The target is an SRPBCC family protein from Halobacteria.

Target sequence: MPQLSFDRTYDAPRAAVWAVVSDPDVYQRVAPNLDVVEVLEGTGGDTVRRCVDTDGNEWTEAATYWTDGEGFGMAVDVASSGFHRRFFSRFEGEWRLESTGDGTRVTVAFDYDTKYGPVGWLVSKVLASRAPSMVDEIFDGWATELRERAAGVA

Starting minibinder sequence: MDFEKYTDDPESIATFKELEEIFENHEDLDDPEITKKLNEGLKVLFKKGLEKELIVFMMKFFK

Predicted structure:
């Protein structure tokens, strides 16, 4: 069960939404906390990528699963990250798509284990405080990308 | 960090400074002595009703 989950519905076909949500170059542009999202190797379920946040923290993450048109997960290599290692024993993100009657719902979820004790509780509270605005900005960025691509086709 | 803008209680200010030193100087928080100091400091600040200030403090280390 993810500890945090957010969703937004787009007025666009699932294939169009998938092309935007699954694109790491788009993700780098729309995520307000990231300066770099670089695919180091692989594709789909074999993907390993390097991330650098706006504070200069660097880590790698690897796909945990990948199902074209439906969703994917990424697991942070916690041992490779000074930031993640000090707060988490495991940190994963998940992006899921679901067709609706008139569009596509995208779910972004965070699934993690924190370090022991009240520190873990505090870390969870900080995440819950910061994540909504960050994810809303990502959702807004995907909406803009979808509109721009539709205008180029239409 | 300027903790005096959040509280004028000397025990709370000293506790925030100790927590800041821990997060600034220790990459690995799994050391039992460090974990104990963190838990004790958090208990002090919770007892003083400074949960919101503690969340703001922690955001410094999540940036």
């Amino acid at each position: 069960m993810p500890q945090l989950s957010f969703d937004r519905t787009y007025d666009a076909p699932r294939a169009a939404v998938w092309a935007v949500v699954s694109d790491p170059d788009v993700y780098q542009r729309v995520a307000p906390n990231l300066d770099v999202v670089e695919v180091l190797e692989g594709t789909g379920g074999d993907t390993v990528r390097r991330c650098v946040d706006t504070d200069g923290n660097e880590w790698t993450e690897a796909a945990t699963y990948w199902t074209d048109g439906e969703g994917f997960g990424m697991a942070v290599d916690v041992a490779s990250s000074g930031f993640h290692r000090r707060f988490f024993s495991r940190f994963e993100g998940e992006w899921r798509l679901e067709s609706t009657g008139d569009g596509t719902r995208v779910t972004v979820a965070f699934d993690y284990d924190t370090k022991y004790g009240p520190v873990g509780w505090l870390v969870s509270k900080v995440l819950a405080s910061r994540a909504p605005s960050m994810v809303d900005e990502i959702f807004d960025g995907w909406a803009t990308e979808l509109r721009e691509r539709a205008a180029g086709v239409a | 960090m300027d903790f005096e803008k959040y509280t004028d209680d000397p025990e709370s200010i000293a506790t925030f400074k100790e927590l800041e030193e821990i997060f600034e100087n220790h990459e690995d928080l799994d050391d039992p002595e460090i974990t104990k100091k963190l838990n004790e400091g958090l208990k002090v600040l919770f007892k003083k009703g400074l949960e919101k200030e503690l969340i703001v403090f922690m955001m410094k280390f999540f940036k």

Every structure and every change in binding described here is a computed prediction, with no measurement behind it.

The first design makes the substitution L54->N in helix 3 of the binder and is inferior to the starting design by the score. L54 rests against target L122, whereas the N54 variant cannot be placed on the target with confidence. A polar amide is probably a poor partner for that leucine. The starting sequence remains the best design so far.

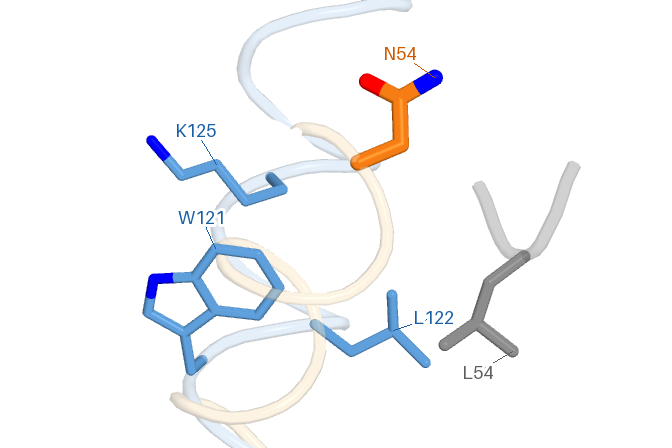
L54->N laid onto the earlier design's pose, with the old side chain in gray, the new one in orange and target W121, L122 and K125 in blue. Throughout, dashed lines are the polar contacts of just the one model drawn; only those that persist from model to model count as bonds in the text.

T35->V and L42->I, made together in helix 2, give a design that is superior by the score. T35 has no stable contact, while V35 grazes target Y116. I42 keeps the leucine's contacts with target P118 and V119 and adds L122. Binder N39 gains a hydrogen bond to the backbone of target V119, and binder K43 and F62 reach target P118 and R130, respectively, although binder E27 loses its salt bridge to target R85. A closer nonpolar fit may explain the gain, but neither substitution can be credited alone. Both are carried forward.

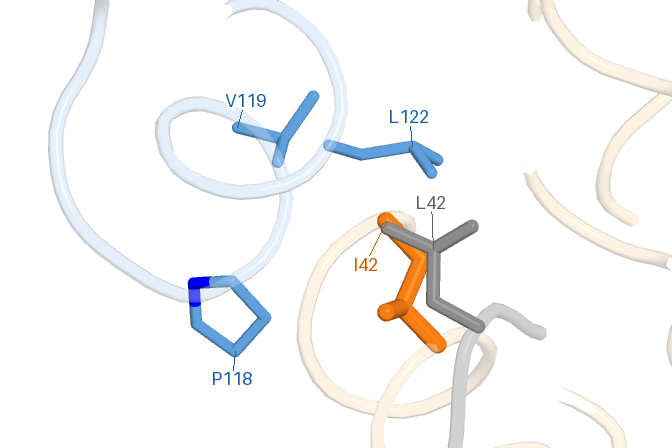
L42->I with target P118, V119 and L122.

With E27->D and L38->F, the design is far inferior by the score to the best design so far. Loop residue E27 only brushes target R86, and L38 in helix 2 does the same to target V119. The variant has no reliable pose, so the effects of the shorter acid and the bulkier ring cannot be told apart. Neither is kept.

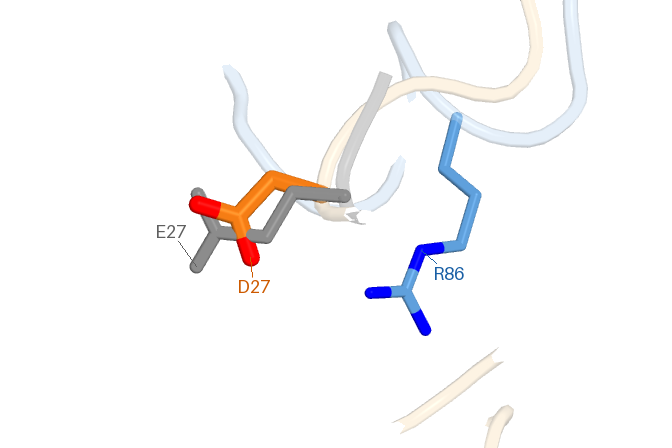
E27->D with target R86.

N39->Q in helix 2 is far inferior by the score. N39 lies against target P118 and hydrogen bonds to the backbone of target V119, while the placement of Q39 is uncertain. Glutamine offers the same amide on a longer chain, which suggests that this bond depends on the reach of the side chain. N39 stays.

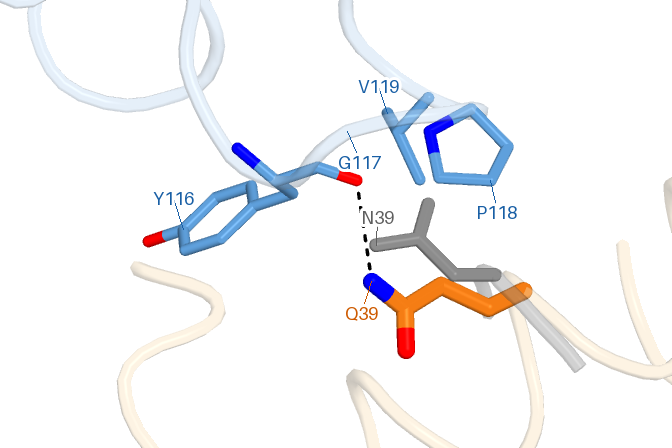
N39->Q with target Y116, G117, P118 and V119.

The next design pairs I55->V with F62->K and is far inferior by the score. I55 in helix 3 touches target K125. F62, in the binder's C-terminal loop, nestles among target F83, F87, F88, V123, V126 and L127 and also contacts R130. No dependable complex emerges for the variant. A charge in that hydrophobic pocket is the likelier cause, though the pair does not isolate it. Both substitutions are dropped.

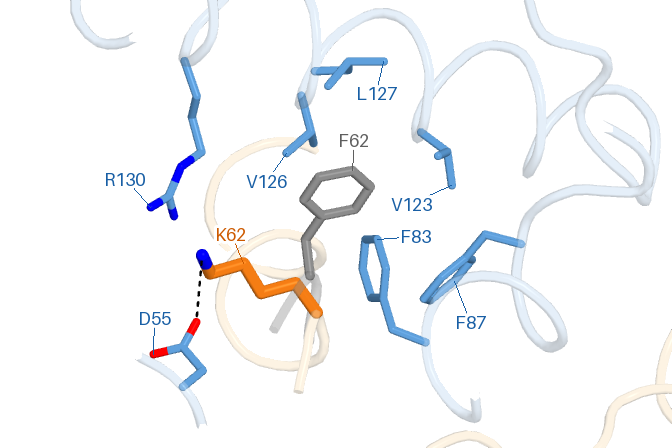
F62->K with target D55, F83, F87, V123, V126, L127 and R130.

E24->M gives a far inferior design by the score, and E24 is retained. The glutamate makes only glancing contact with target R86, and the methionine variant has no trustworthy pose. These contacts do not explain so large a loss.

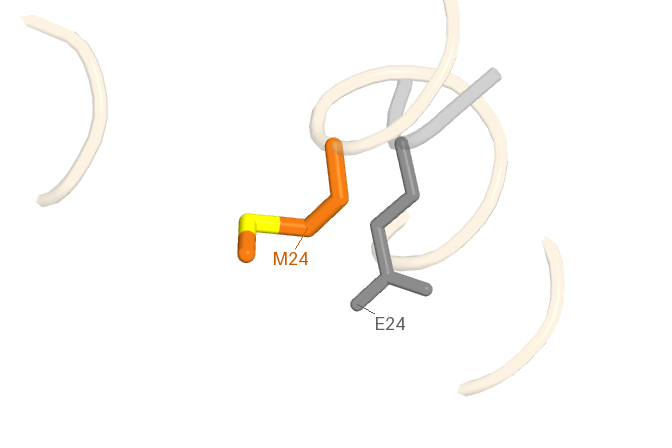
E24->M, with no target residue near enough to be drawn.

F46->K in helix 2 is far superior by the score. Both side chains lie against target W121, and in the variant binder I42 and E51 also reach that tryptophan, while binder M59 loses a backbone hydrogen bond to target R130. Lysine can lay its aliphatic stem along an indole ring and keep its charge near the ring face or in water, which may suit this spot better than a phenyl group does. This becomes the best design so far.

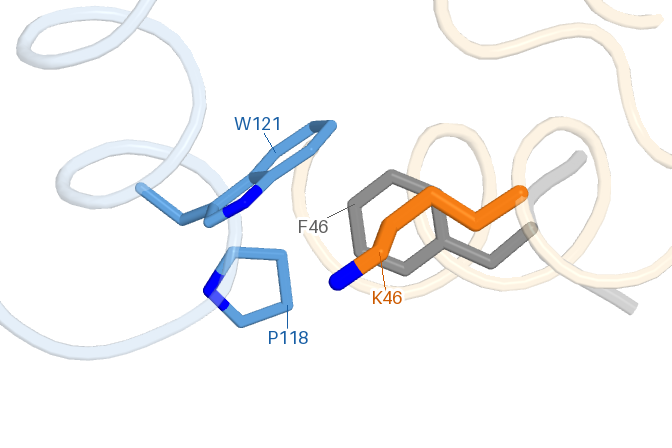
F46->K with target P118 and W121.

Combining F23->D in helix 1 with M58->Y in helix 3 leaves the design far inferior by the score. F23 hydrogen bonds through its backbone to target R86, and M58 fits against target F87, L122 and V126. The variant's binding mode is unresolved. Aspartate removes a large nonpolar group, and rigid tyrosine may not fit where flexible methionine does, so either could be responsible. Neither is carried forward.

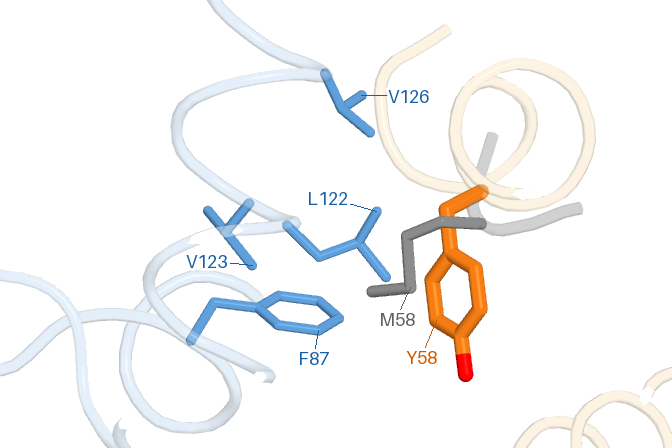
M58->Y with target F87, L122, V123 and V126.

The design with F62->I is inferior by the score. I62 still meets target F83, F87, V123 and V126 and keeps the backbone hydrogen bond to R130, but it no longer reaches F88 or L127. New contacts from binder F23 to target F87 and from binder L29 to target Y116 do not make up the difference. The smaller side chain seems to underfill the pocket, and F62 stays.

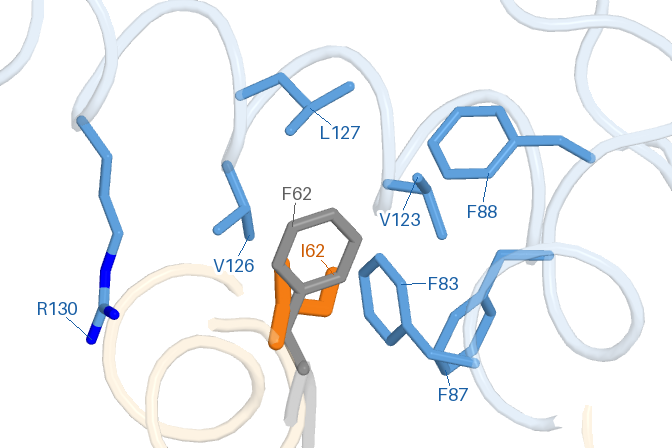
F62->I with target F83, F87, F88, V123, V126, L127 and R130.

At the binder's C terminus, K63->Y is far inferior by the score. K63 sits against target D55, whereas Y63 turns to target R130, and neighbouring binder F62 loses touch with target F88. Binder L29 and V35 do gain contacts with target Y116. Removing a positive charge beside an acid and disturbing F62 could both contribute to the loss. K63 is kept.

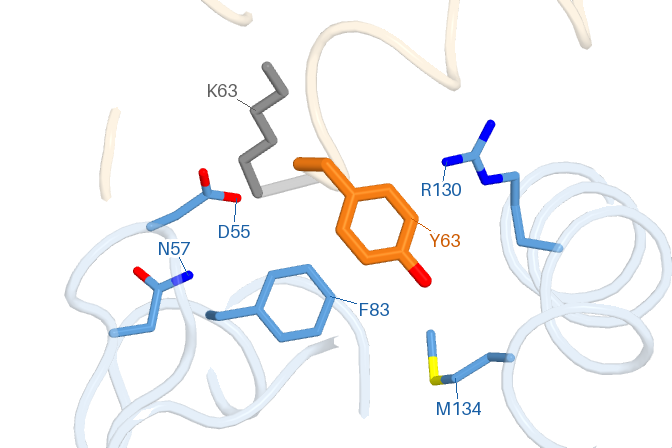
K63->Y with target D55, N57, F83, R130 and M134.

E51->F in helix 3 proves far inferior by the score. E51 contacts target W121, and the F51 variant finds no convincing position on the target. As at binder position 46, a long charged side chain appears to suit the surroundings of this tryptophan better than phenylalanine. E51 remains.

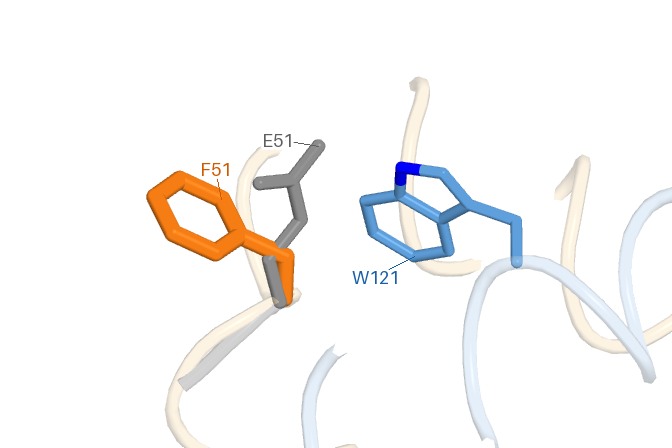
E51->F with target W121.

Y6->F, in a loop near the binder's N terminus, is superior by the score. Neither residue makes lasting contact with the target, and the interface gain is elsewhere, between binder F23 and target F87. Removing the hydroxyl may adjust the binder's own packing, but the contacts give no direct explanation. F6 joins the best design so far.

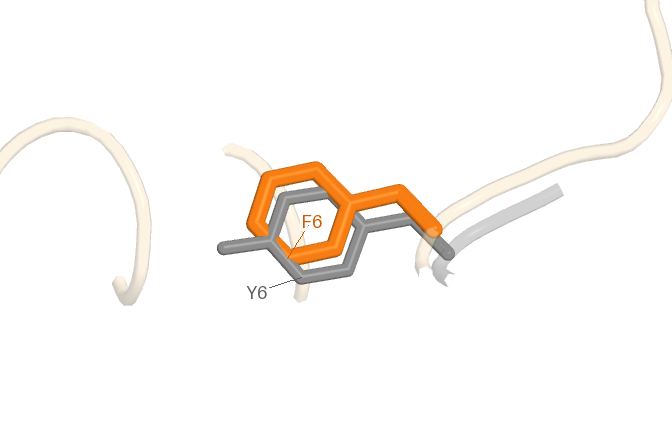
Y6->F, with no target residue within drawing range.

F62->I, now made in the design carrying F6, is inferior by the score. The isoleucine again misses target F88 and L127. Binder K63 gains a backbone hydrogen bond to target R130, and binder D30 loses its salt bridge to target K115. Losing the same pocket contacts in both backgrounds supports the idea that the larger ring fills the site better. The substitution is discarded.

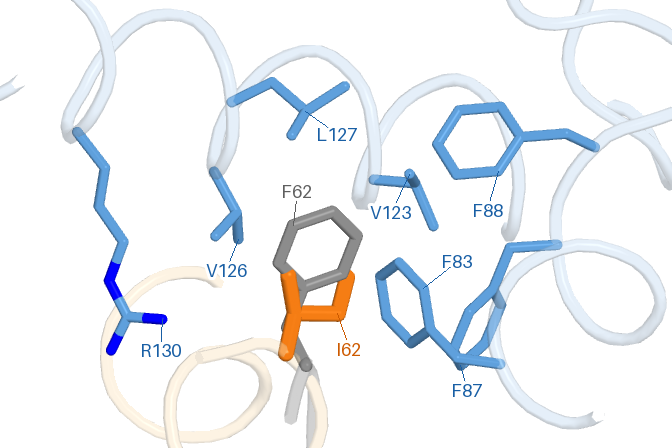
F62->I with target F83, F87, F88, V123, V126, L127 and R130.

Together, E27->N and F62->P are far inferior by the score. N27 preserves the backbone hydrogen bond that E27 makes to target R86, but P62 holds none of the phenylalanine's contacts. The links from binder D30 to target K115 and from binder K63 to target D55 also disappear. The vacated pocket is the probable cause, although a share for N27 cannot be excluded. Neither is adopted.

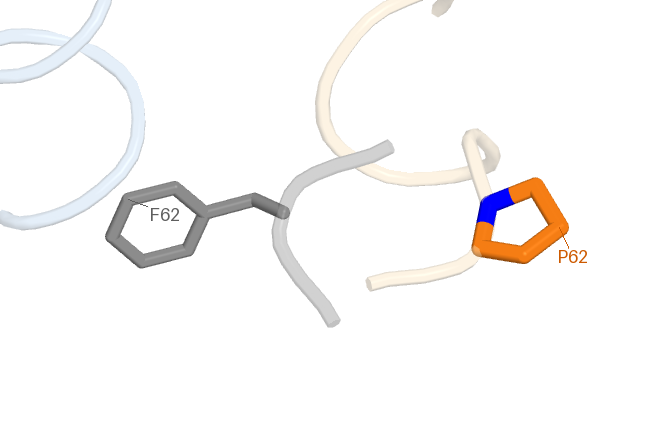
F62->P, with the old binder laid onto the new pose and no target residue close enough to be drawn.

A design with both F61->Y and F62->I is inferior by the score. F61 in helix 3 skims target R86 and F87, while Y61 skims target F83 and F87. I62 once more falls short of target F88 and L127, and the salt bridge from binder D30 to target K115 is lost. This resembles F62->I alone and leaves the tyrosine's role unclear. The best design so far is unchanged.

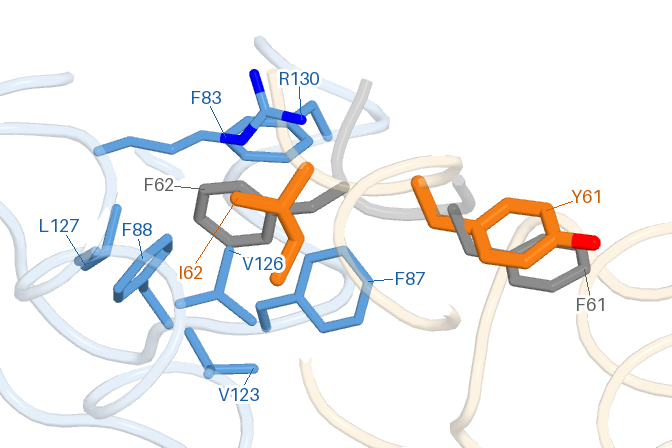
F61->Y and F62->I with target F83, F87, F88, V123, V126, L127 and R130.

K43->I in helix 2 is about level by the score with the best design so far. Either side chain rests on target P118, though binder L38 loses contact with target V119 in the variant. The proline seems to need only some aliphatic surface here, with or without a charge. K43 is left in place.

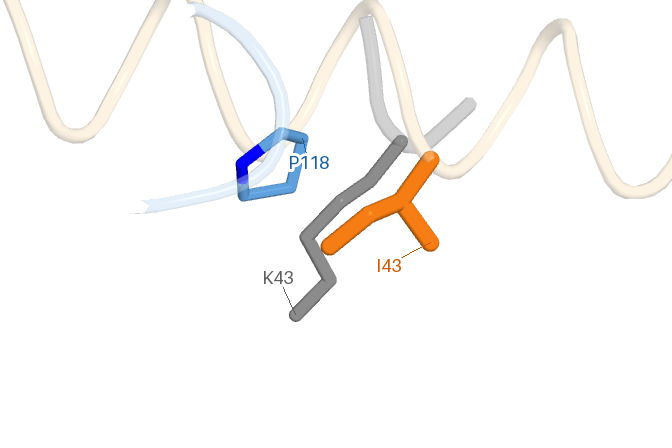
K43->I with target P118.

On its own, F61->Y is far inferior by the score. Y61 keeps the faint contacts with target R86 and F87 and adds an equally faint one with F83. A hydroxyl may be unwelcome near these nonpolar rings, but the contacts explain neither the size of the loss nor why it is milder alongside I62. F61 stays.

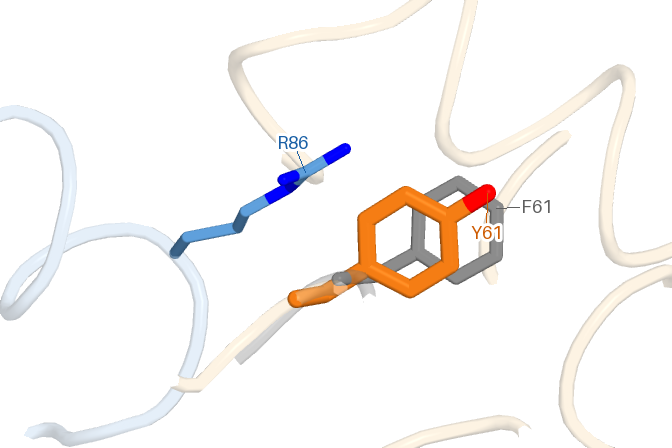
F61->Y with target R86.

N39->E makes the design inferior by the score. E39 still touches target P118 but lacks the hydrogen bond to the backbone of target V119. Elsewhere, binder F62 gains contact with target R130 and binder F23 loses target F87. Glutamate and glutamine are both a carbon longer than asparagine and both fare worse, which points to length as a constraint. N39 is retained.

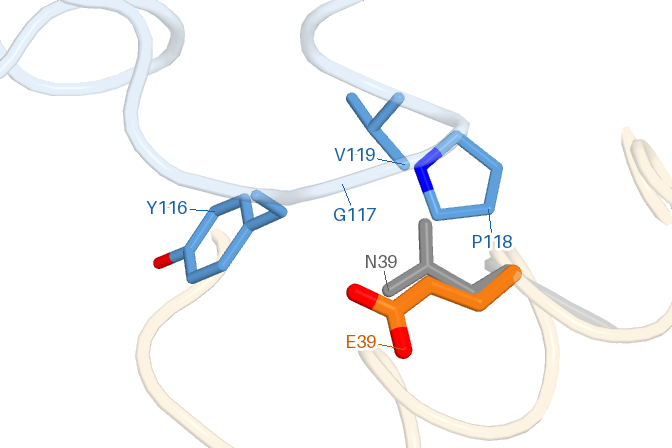
N39->E with target Y116, G117, P118 and V119.

With D28->E, in the loop after helix 1, the design is essentially unchanged by the score. Both acids form a salt bridge with target R85, although the variant loses the one between binder D30 and target K115. A flexible arginine can presumably accommodate either length. The substitution is not taken up.

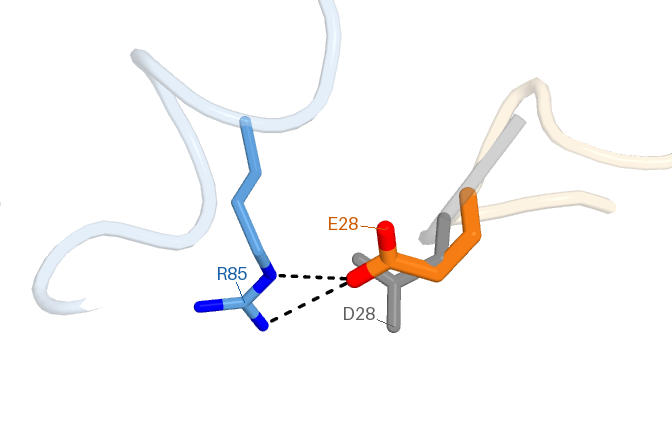
D28->E with target R85.

The best design overall carries Y6->F, T35->V, L42->I and F46->K. It is far superior to the starting design by the score, and its interface is predicted with confidence.

Final minibinder sequence: MDFEKFTDDPESIATFKELEEIFENHEDLDDPEIVKKLNEGIKVLKKKGLEKELIVFMMKFFK

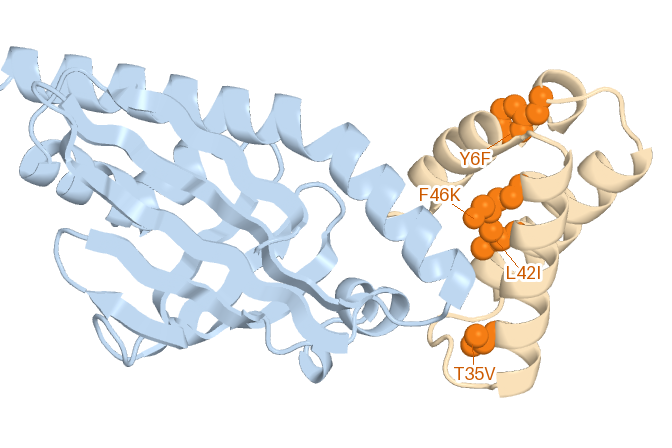
The whole final complex, with the target in pale blue, the binder in pale orange and the side chains that differ from the start as orange spheres.

Against this target, the predictions favor a large aromatic side chain at binder position 62, where phenylalanine fills the pocket formed by target F83, F87, F88, V123, V126 and L127. Nonpolar binder residues I42, L54 and M58 cover the adjoining surface around target L122, and V35 meets target Y116. At position 39 they favor the short amide of asparagine, which bonds to the backbone of target V119. Beside target W121 they prefer the long charged side chains of binder K46 and E51 to phenylalanine.

Around this core, the modelled interface pairs binder D28 and D30 with target R85 and K115, sets binder K63 by target D55, and holds target R86 with the backbone of binder F23, H26 and E27. Position 28 accepts either acid, and position 43 accepts lysine or isoleucine. The predictions argue against a smaller or charged residue at 62, a longer side chain at 39, asparagine at 54 and tyrosine at 61 or 63. They also caution against treating lightly contacting residues such as binder E24 and F61 as free to change.